The target is an AraC-type arabinose-binding/dimerisation domain-containing protein, possibly a single domain of a longer chain. Its site combines strands with neighbouring loops and mixes prolines with charged side chains.

Target sequence: MPRLIASPTVVQAAGNKPKRIEEFVGRVNTQTEGVSVARMKSPPGWIEPGQRPDFEEITVVLQGTVRVHHEAGVLEVPAGQAVITAPGEWVKYETPDGAEYIAICLPAFSPDTVHRDETP

The starting binder is an antibody Fv: VH: EVQLVESGGGVVQPGGSLRLSCVASGFTISGYIMNWVRQAPGKGLEWVAFVTTSHGIAYYAESVRGRFTISRDDSKNTVFLQMDSLRPEDTAIYYCAKDSYRGGNYDSYDYFDHWGQGTLVTVSS VL: QSALTQPASVSGSPGQSITISCTGTTSDIELYNFVSWYQQHPGKAPKAIIFDVSKRPSGISNRFSGSKFGNTASLTISGLQAEDEADYYCAAAEVWGGLLFGGGTKVTVL

Backbone model:
Amino acid sequence: MPRLIASPTVVQAAGNKPKRIEEFVGRVNTQTEGVSVARMKSPPGWIEPGQRPDFEEITVVLQGTVRVHHEAGVLEVPAGQAVITAPGEWVKYETPDGAEYIAICLPAFSPDTVHRDETP
Amino acid sequence: EVQLVESGGGVVQPGGSLRLSCVASGFTISGYIMNWVRQAPGKGLEWVAFVTTSHGIAYYAESVRGRFTISRDDSKNTVFLQMDSLRPEDTAIYYCAKDSYRGGNYDSYDYFDHWGQGTLVTVSS
Amino acid sequence: QSALTQPASVSGSPGQSITISCTGTTSDIELYNFVSWYQQHPGKAPKAIIFDVSKRPSGISNRFSGSKFGNTASLTISGLQAEDEADYYCAAAEVWGGLLFGGGTKVTVL
């Protein structure tokens, strides 16, 4: 039987500016471990620490642009495009002009598996 | 030394226009979000507008939307505020302020780390 | 969203501690750690004294400290000195609108 997710849970975001994270499926809202699905509303000038997650992440950009730093350079992901990052890959996300996007993590996002760089 | 110097303030009648400038020195504004904040006489601070770094996207407070235009010229290290259809409630000292965010650098923080000394705009008949 | 709420004035004697409150909504204060505080002496530009709720920019005395509980952020000035007499503004980051400022608090040193 299909299961309605009536509302997301708003969860705390990392980074330098308020970013709204609405988790529809994942460890918090649905106690799901295999995948998480969240809608991100990220302000202009948002950036978070680099990370080397244990999970795969798929980012689908709905509005604005997500900038992805990686060991070989920088990737700009505009609205209508998406990016896949592999487990163990170092990445650092920012949204210089702001963005709205969907983040999907496999397995589900966890603070214990994201492995963010230490902050000063 | 980081400095922001505003100019272009003055006295105008309601319905008039002014163009403010903010010239930066000690850093290049490319890579930073730049802001205007105003303070009416004897009143508190009110954020007015900012312009982003990458595509120069402008954001405005509702009180000025449609009347003010923020812009930047990174080659002149300068931010502008074009103020049209001025009203008496726009009377204020206008400050230019630098966001701490620098593209690519996570140790950026979310506050205005440098401010100019302001330029006075007076709108009176 | 209206301005953050601060008391209009707070006073204290030299050497005492004072606290300035800054109350907002869940989305202004409680959910996020992006509260900053600005000191403004008469006729001068504002100067950042606290960011990220409790961190101090370089050169700011450790007599200034910040905290939050629920929807209220607080600035505490310990060891109050005459030069602390100024206006103090809290600000919270907004997701599409820059900083939302409080109405300001005038600190008087008796």

H: and L: mark the antibody's heavy and light chains, unprefixed residues belong to the target, and numbering is sequential along each chain. Every structure and effect here is computed, with outcomes drawn from comparing predicted interfaces rather than from measurement. Each step is judged against the working design, the best so far, which changes only when a replacement is kept.

Problem. What does H:I57→L + H:G104→T, in CDR-H2 and CDR-H3, do to the starting design?

Solution. The pair is predicted to be strongly deleterious. Originally H:I57 rests against D97 and the backbone of H:G104 hydrogen-bonds to K92 and E94, but the variant cannot be placed reliably. Branched threonine may disfavor a backbone shape open to glycine, though either replacement could be responsible.

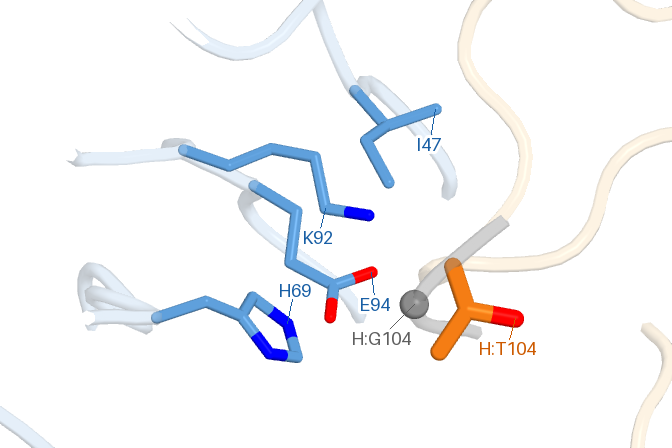
H:G104→T, laid onto the earlier design's pose near K92 and E94, with the old side chain gray, the new one orange and target residues blue. Dashes in these pictures mark polar contacts in a single prediction; a bond that most other predictions lack is treated as absent in the text.

Problem. How does L:I29→P + L:V95→I, in CDR-L1 and CDR-L3, fare?

Solution. Predicted affinity rises, and both are kept. L:V95 packs against P18, while the longer isoleucine also reaches R20 and P43, which may offset losing the H:D99 salt bridge to K17 and the L:Y32 contact with P18. Neither residue at L:29 holds a steady contact, but proline could help by stiffening the loop.

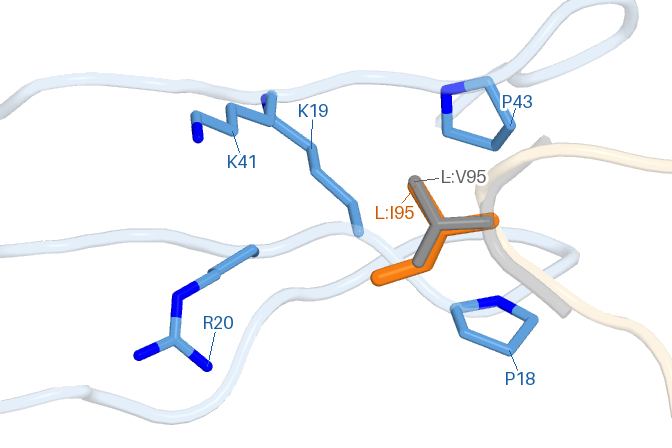
L:V95→I beside P18, R20 and P43.

Problem. What follows from H:N105→H in CDR-H3?

Solution. It is predicted to be neutral, so asparagine stays. Both side chains only graze I47, which suggests that the ring finds little to work with.

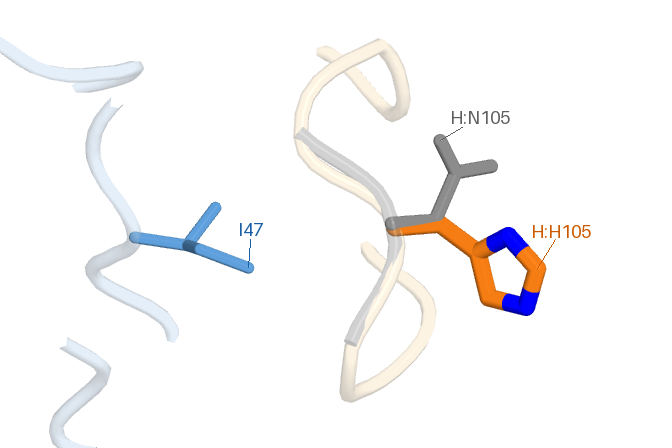
H:N105→H beside I47.

Problem. What about H:T52→I + H:D107→Q, in CDR-H2 and CDR-H3?

Solution. This variant ranks far worse and has no dependable binding mode. H:T52 packs against P44 and D97 and hydrogen-bonds to D97, whereas H:D107 just brushes P120. Isoleucine has no hydroxyl to offer the aspartate, making it the likelier cause, although it is not tested alone.

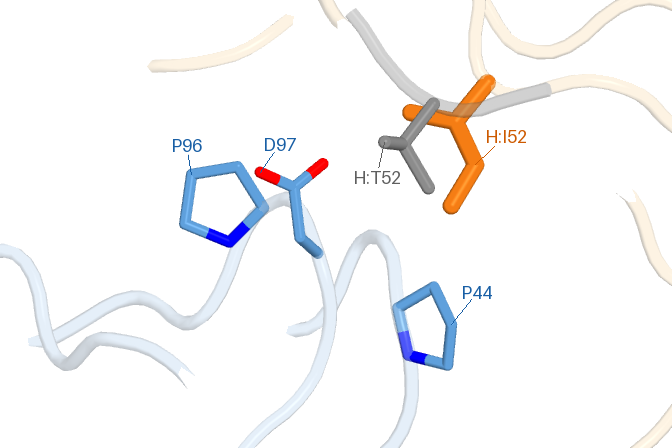
H:T52→I with P44, P96 and D97.

Problem. How does H:Y109→G + L:E30→M, in CDR-H3 and CDR-L1, compare?

Solution. It is expected to be a stronger binder and becomes the working design. H:Y109 has no stable contact, and its glycine successor lightly touches N16; methionine packs against Q12 just as glutamate does. H:D99 regains its salt bridge to K17, while L:I95 leaves P43. Removing the bulky ring may let CDR-H3 settle, but the two effects cannot be separated.

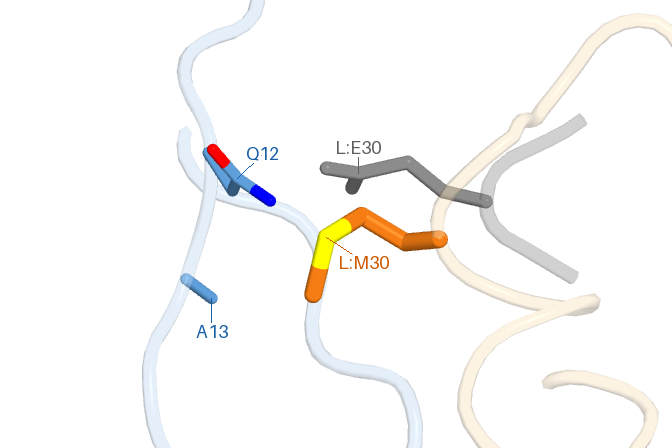
L:E30→M near Q12 and A13.

Problem. What happens with H:I33→K + H:G103→R, in CDR-H1 and CDR-H3?

Solution. Predicted affinity falls sharply. H:I33 packs against P44, whereas lysine brings a positive charge close to K17. Arginine finds no steady partner where glycine skims E94. The H:D99–K17 salt bridge goes, as does packing of H:H55 on D97 and H:Y101 on I47, and new contacts with K17, R20 and P120 do not compensate. Charge repulsion is a plausible cause.

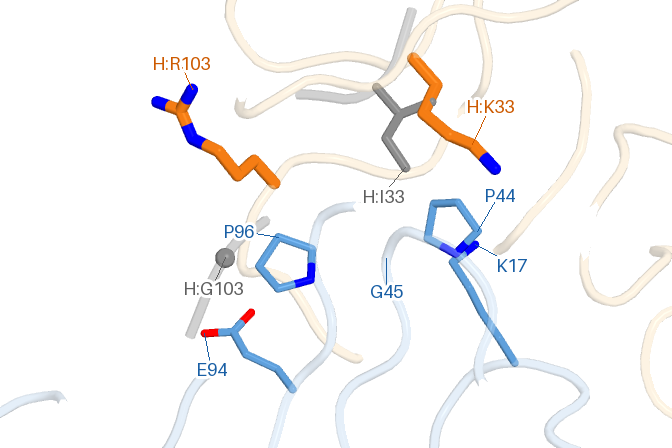
H:I33→K + H:G103→R with K17, P44 and E94.

Problem. What is the effect of H:D110→A in CDR-H3?

Solution. It is predicted to be beneficial and is carried forward. Aspartate packs against K17 and forms a salt bridge with it; alanine retains only the packing. Meanwhile L:D28 gains a salt bridge to R20, and L:I95 packs against that arginine. With H:D99 already serving K17, a second carboxylate may cost more to strip of water than it repays.

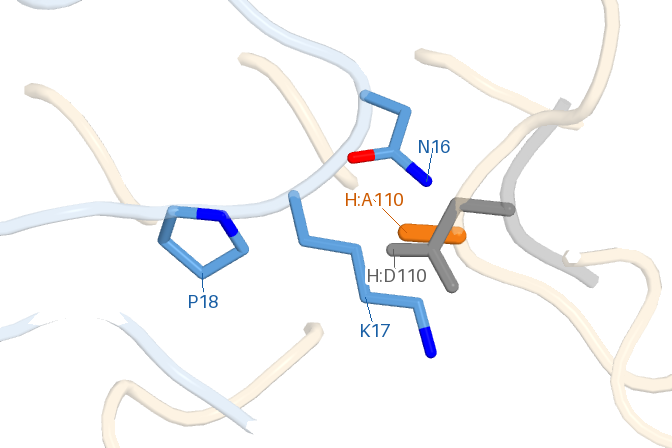
H:D110→A beside N16, K17 and P18.

Problem. What if L:M30→E + L:I95→V restores the starting residues at these positions?

Solution. The ranking is about the same, so methionine and isoleucine stay. L:M30 lies against Q12 and A13, while glutamate keeps Q12 and hydrogen-bonds to the A13 backbone. Valine packs on P18 where isoleucine packs on R20. Either these changes cancel, or the earlier gains owe more to the accompanying L:I29→P and H:Y109→G.

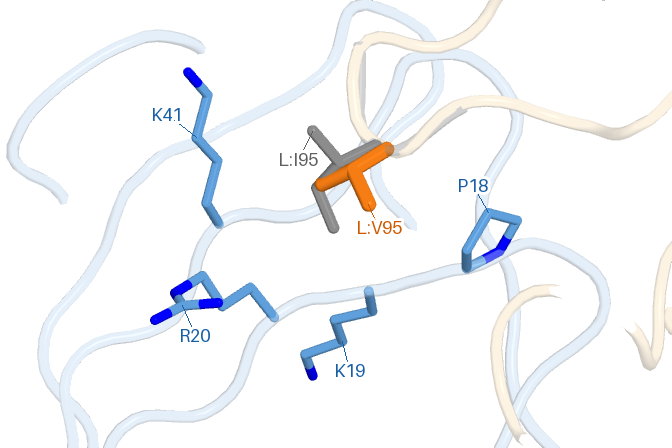
L:I95→V near P18 and R20.

Problem. How does H:A110→L + L:L31→F, in CDR-H3 and CDR-L1, rank?

Solution. It ranks worse. Leucine at H:110 packs against K17 as alanine does, gaining no new partner. Phenylalanine loses the contact of L:L31 with P18, and although L:M30 moves onto that proline, the L:D28–R20 salt bridge disappears. The ring may fit CDR-L1 poorly, but crowding at H:110 is also possible.

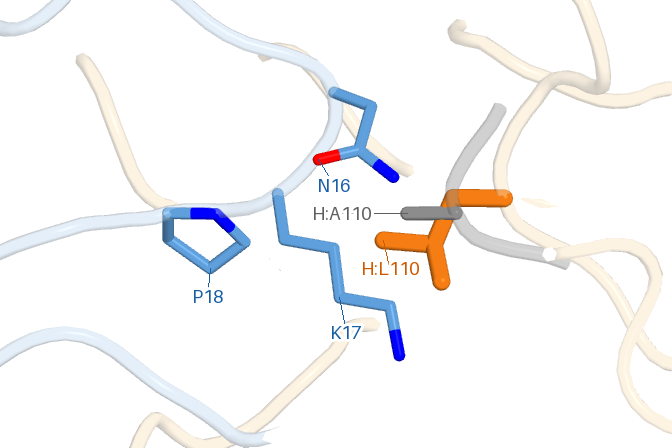
H:A110→L beside K17 and P18.

Problem. What comes of H:Y101→Q + L:M30→W, in CDR-H3 and CDR-L1?

Solution. The result is expected to be a weaker binder. H:Y101 lays its ring against G45 and I47 and hydrogen-bonds to E94, while glutamine makes only glancing contact with N16, K17, G45 and I47. Tryptophan shifts the packing at L:30 from Q12 and A13 to P18 and K19. Losing the tyrosine's flat face and polar tip probably matters most.

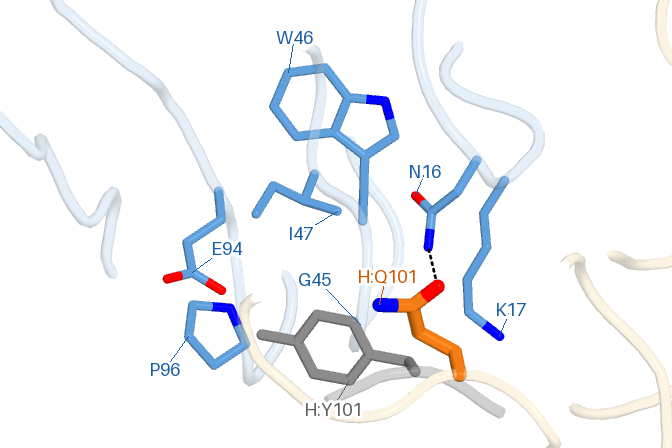
H:Y101→Q with G45, I47 and E94.

Problem. Where does H:G104→L + L:D28→Y, in CDR-H3 and CDR-L1, leave the design?

Solution. Predicted affinity falls. Leucine reaches H69 and preserves the backbone hydrogen bond to K92, but loses the one to E94. Tyrosine gives up the salt bridge to R20 and finds nothing steady instead. H:A110 also leaves K17, while H:S54 gains a backbone hydrogen bond to D97. Together with the threonine variant, this suggests a preference for glycine at H:104, though neither step isolates it.

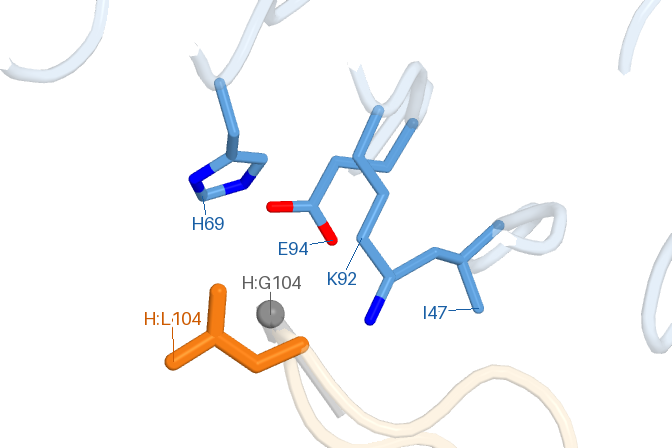
H:G104→L among H69, K92 and E94.

Problem. What does H:T53→F + H:S54→K do in CDR-H2?

Solution. The pair is predicted to be neutral and is set aside. Both original residues skim P96 and D97, and the serine also skims R67. Phenylalanine now packs on P96, while lysine packs on D97 and forms a salt bridge with E76. However, lysine also approaches the positive R67, and the L:D28–R20 bridge is lost, so gains and costs may cancel.

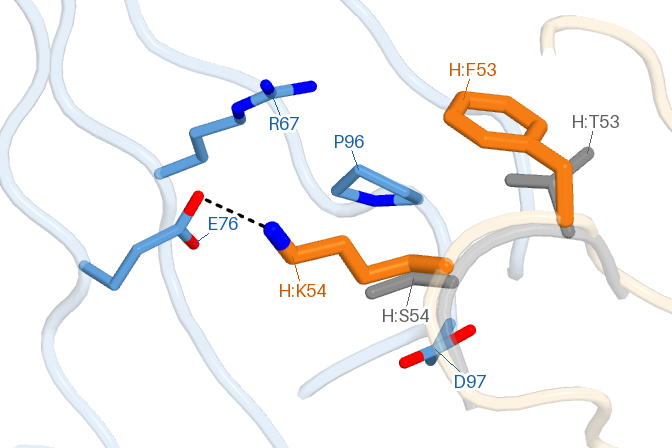
H:T53→F + H:S54→K with R67, E76, P96 and D97.

Problem. How does H:I33→L in CDR-H1 compare?

Solution. Predicted affinity is essentially unchanged, and isoleucine stays. Its packing against P44 gives way to light touches on K17, P44, G45 and P96, and the H:A110–K17 and L:D28–R20 contacts lapse. The contacts do not explain why this costs so little, but the result fits the idea that lysine's charge is the trouble in the earlier variant.

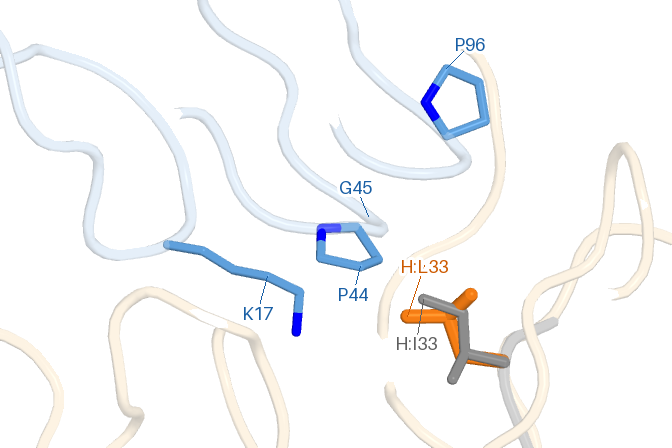
H:I33→L near K17, P44, G45 and P96.

Problem. What happens when CDR-H3 takes H:G103→L + H:Y106→P?

Solution. The variant ranks better, and both enter the working design. Glycine hardly reaches E94, whereas leucine packs against R67 and P96. H:Y106 covers I47, E48, P49 and T119; proline keeps I47 and adds K92. H:Y101 also gains P96, while the L:D28–R20 bridge goes. Leucine may supply nonpolar packing without the charge of the earlier arginine, and proline may stiffen the loop, but their shares are unknown.

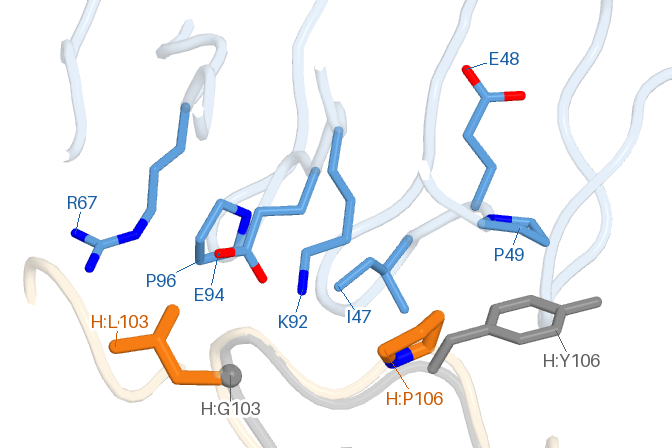
H:G103→L + H:Y106→P with I47, R67, K92 and P96.

Problem. What is the effect of H:N105→F + L:F34→Y, in CDR-H3 and CDR-L1?

Solution. It ranks level with the working design and is not kept. At H:105, phenylalanine grazes I47 just as asparagine does. At L:34, tyrosine preserves the packing against N16, K17 and P18 and adds a hydrogen bond to the G15 backbone. L:I95 gains P43 while H:T52 loses P44. The new bond may merely replace one to water.

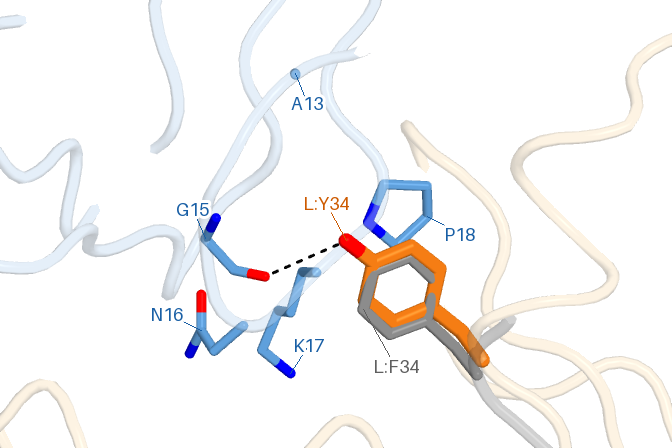
L:F34→Y beside G15, N16, K17 and P18.

Problem. What does H:N105→W in CDR-H3 bring?

Solution. This replacement is predicted to be neutral, so asparagine remains. Even tryptophan only brushes I47, and H:P106 loses its packing against K92. The side chain at H:105 probably points mostly away from the target.

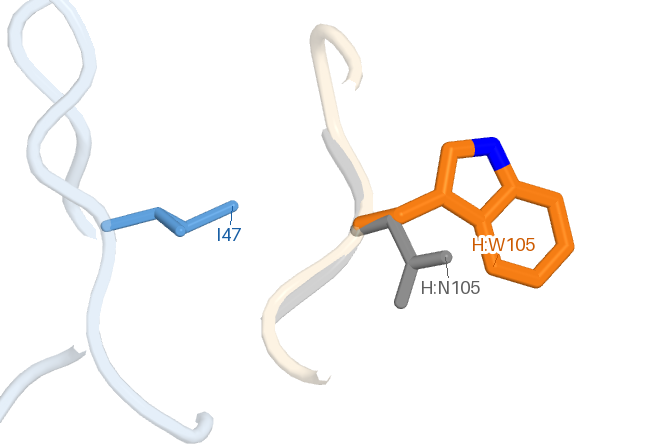
H:N105→W near I47.

Problem. How does H:Y101→F + L:A93→P, in CDR-H3 and CDR-L3, fare?

Solution. It is expected to be a much weaker binder. Phenylalanine keeps I47 and picks up N16, but loses G45, P96 and the hydrogen bond to E94. H:L103 leaves R67, and H:G104 loses its backbone bonds to K92 and E94. A new H:S54 hydrogen bond to R67 and L:I95 packing on K41 and P43 do not make up for this. The tyrosine hydroxyl may hold CDR-H3 in place, though proline, which packs on P18 as alanine does, could also distort its own loop.

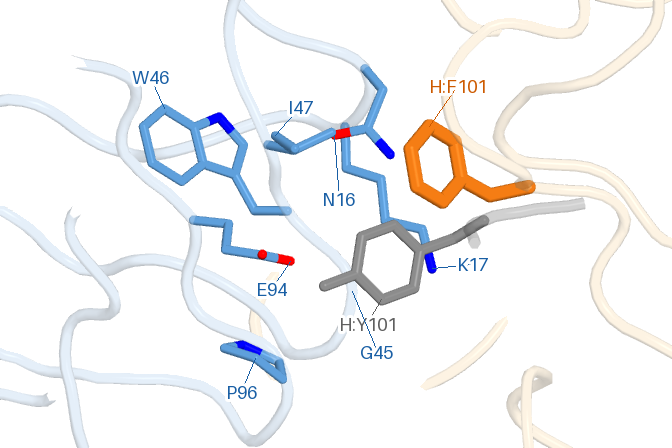
H:Y101→F with N16, I47, E94 and P96.

The best design overall carries H:G103→L + H:Y106→P + H:Y109→G + H:D110→A + L:I29→P + L:E30→M + L:V95→I. It ranks far better than the start, and its interface is predicted with confidence.

Final sequence: VH: EVQLVESGGGVVQPGGSLRLSCVASGFTISGYIMNWVRQAPGKGLEWVAFVTTSHGIAYYAESVRGRFTISRDDSKNTVFLQMDSLRPEDTAIYYCAKDSYRLGNPDSGAYFDHWGQGTLVTVSS VL: QSALTQPASVSGSPGQSITISCTGTTSDPMLYNFVSWYQQHPGKAPKAIIFDVSKRPSGISNRFSGSKFGNTASLTISGLQAEDEADYYCAAAEIWGGLLFGGGTKVTVL

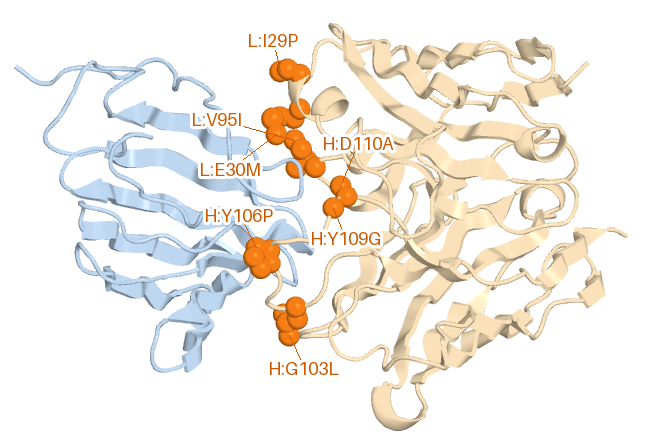
The whole final complex, with the target pale blue, the binder pale orange and side chains that differ from the start as orange spheres.

What does this target want from a binder? The predictions favor nonpolar surfaces against its prolines: H:I33, H:F50 and H:Y59 at P44, and L:M30, L:F34 and a small L:A93 at P18. They also favor hydrogen-bonding partners around D97, supplied by H:T52, H:H55 and H:Y59.

In CDR-H3, the favored arrangement has tyrosine at H:101, lying across G45, I47 and P96 and bonding to E94, and glycine at H:104, presenting its backbone to K92 and E94. Leucine at H:103 with proline at H:106 suits the surrounding surface. K17 appears best served by the acid H:D99, with alanine rather than another acid at H:110.

The predictions argue against positive charge near K17, removing the hydroxyl at H:52 or H:101, and adding a side chain at H:104, though these warnings all rest on paired replacements. Rings at H:105 bring no predicted gain, and the salt bridge to R20 appears dispensable.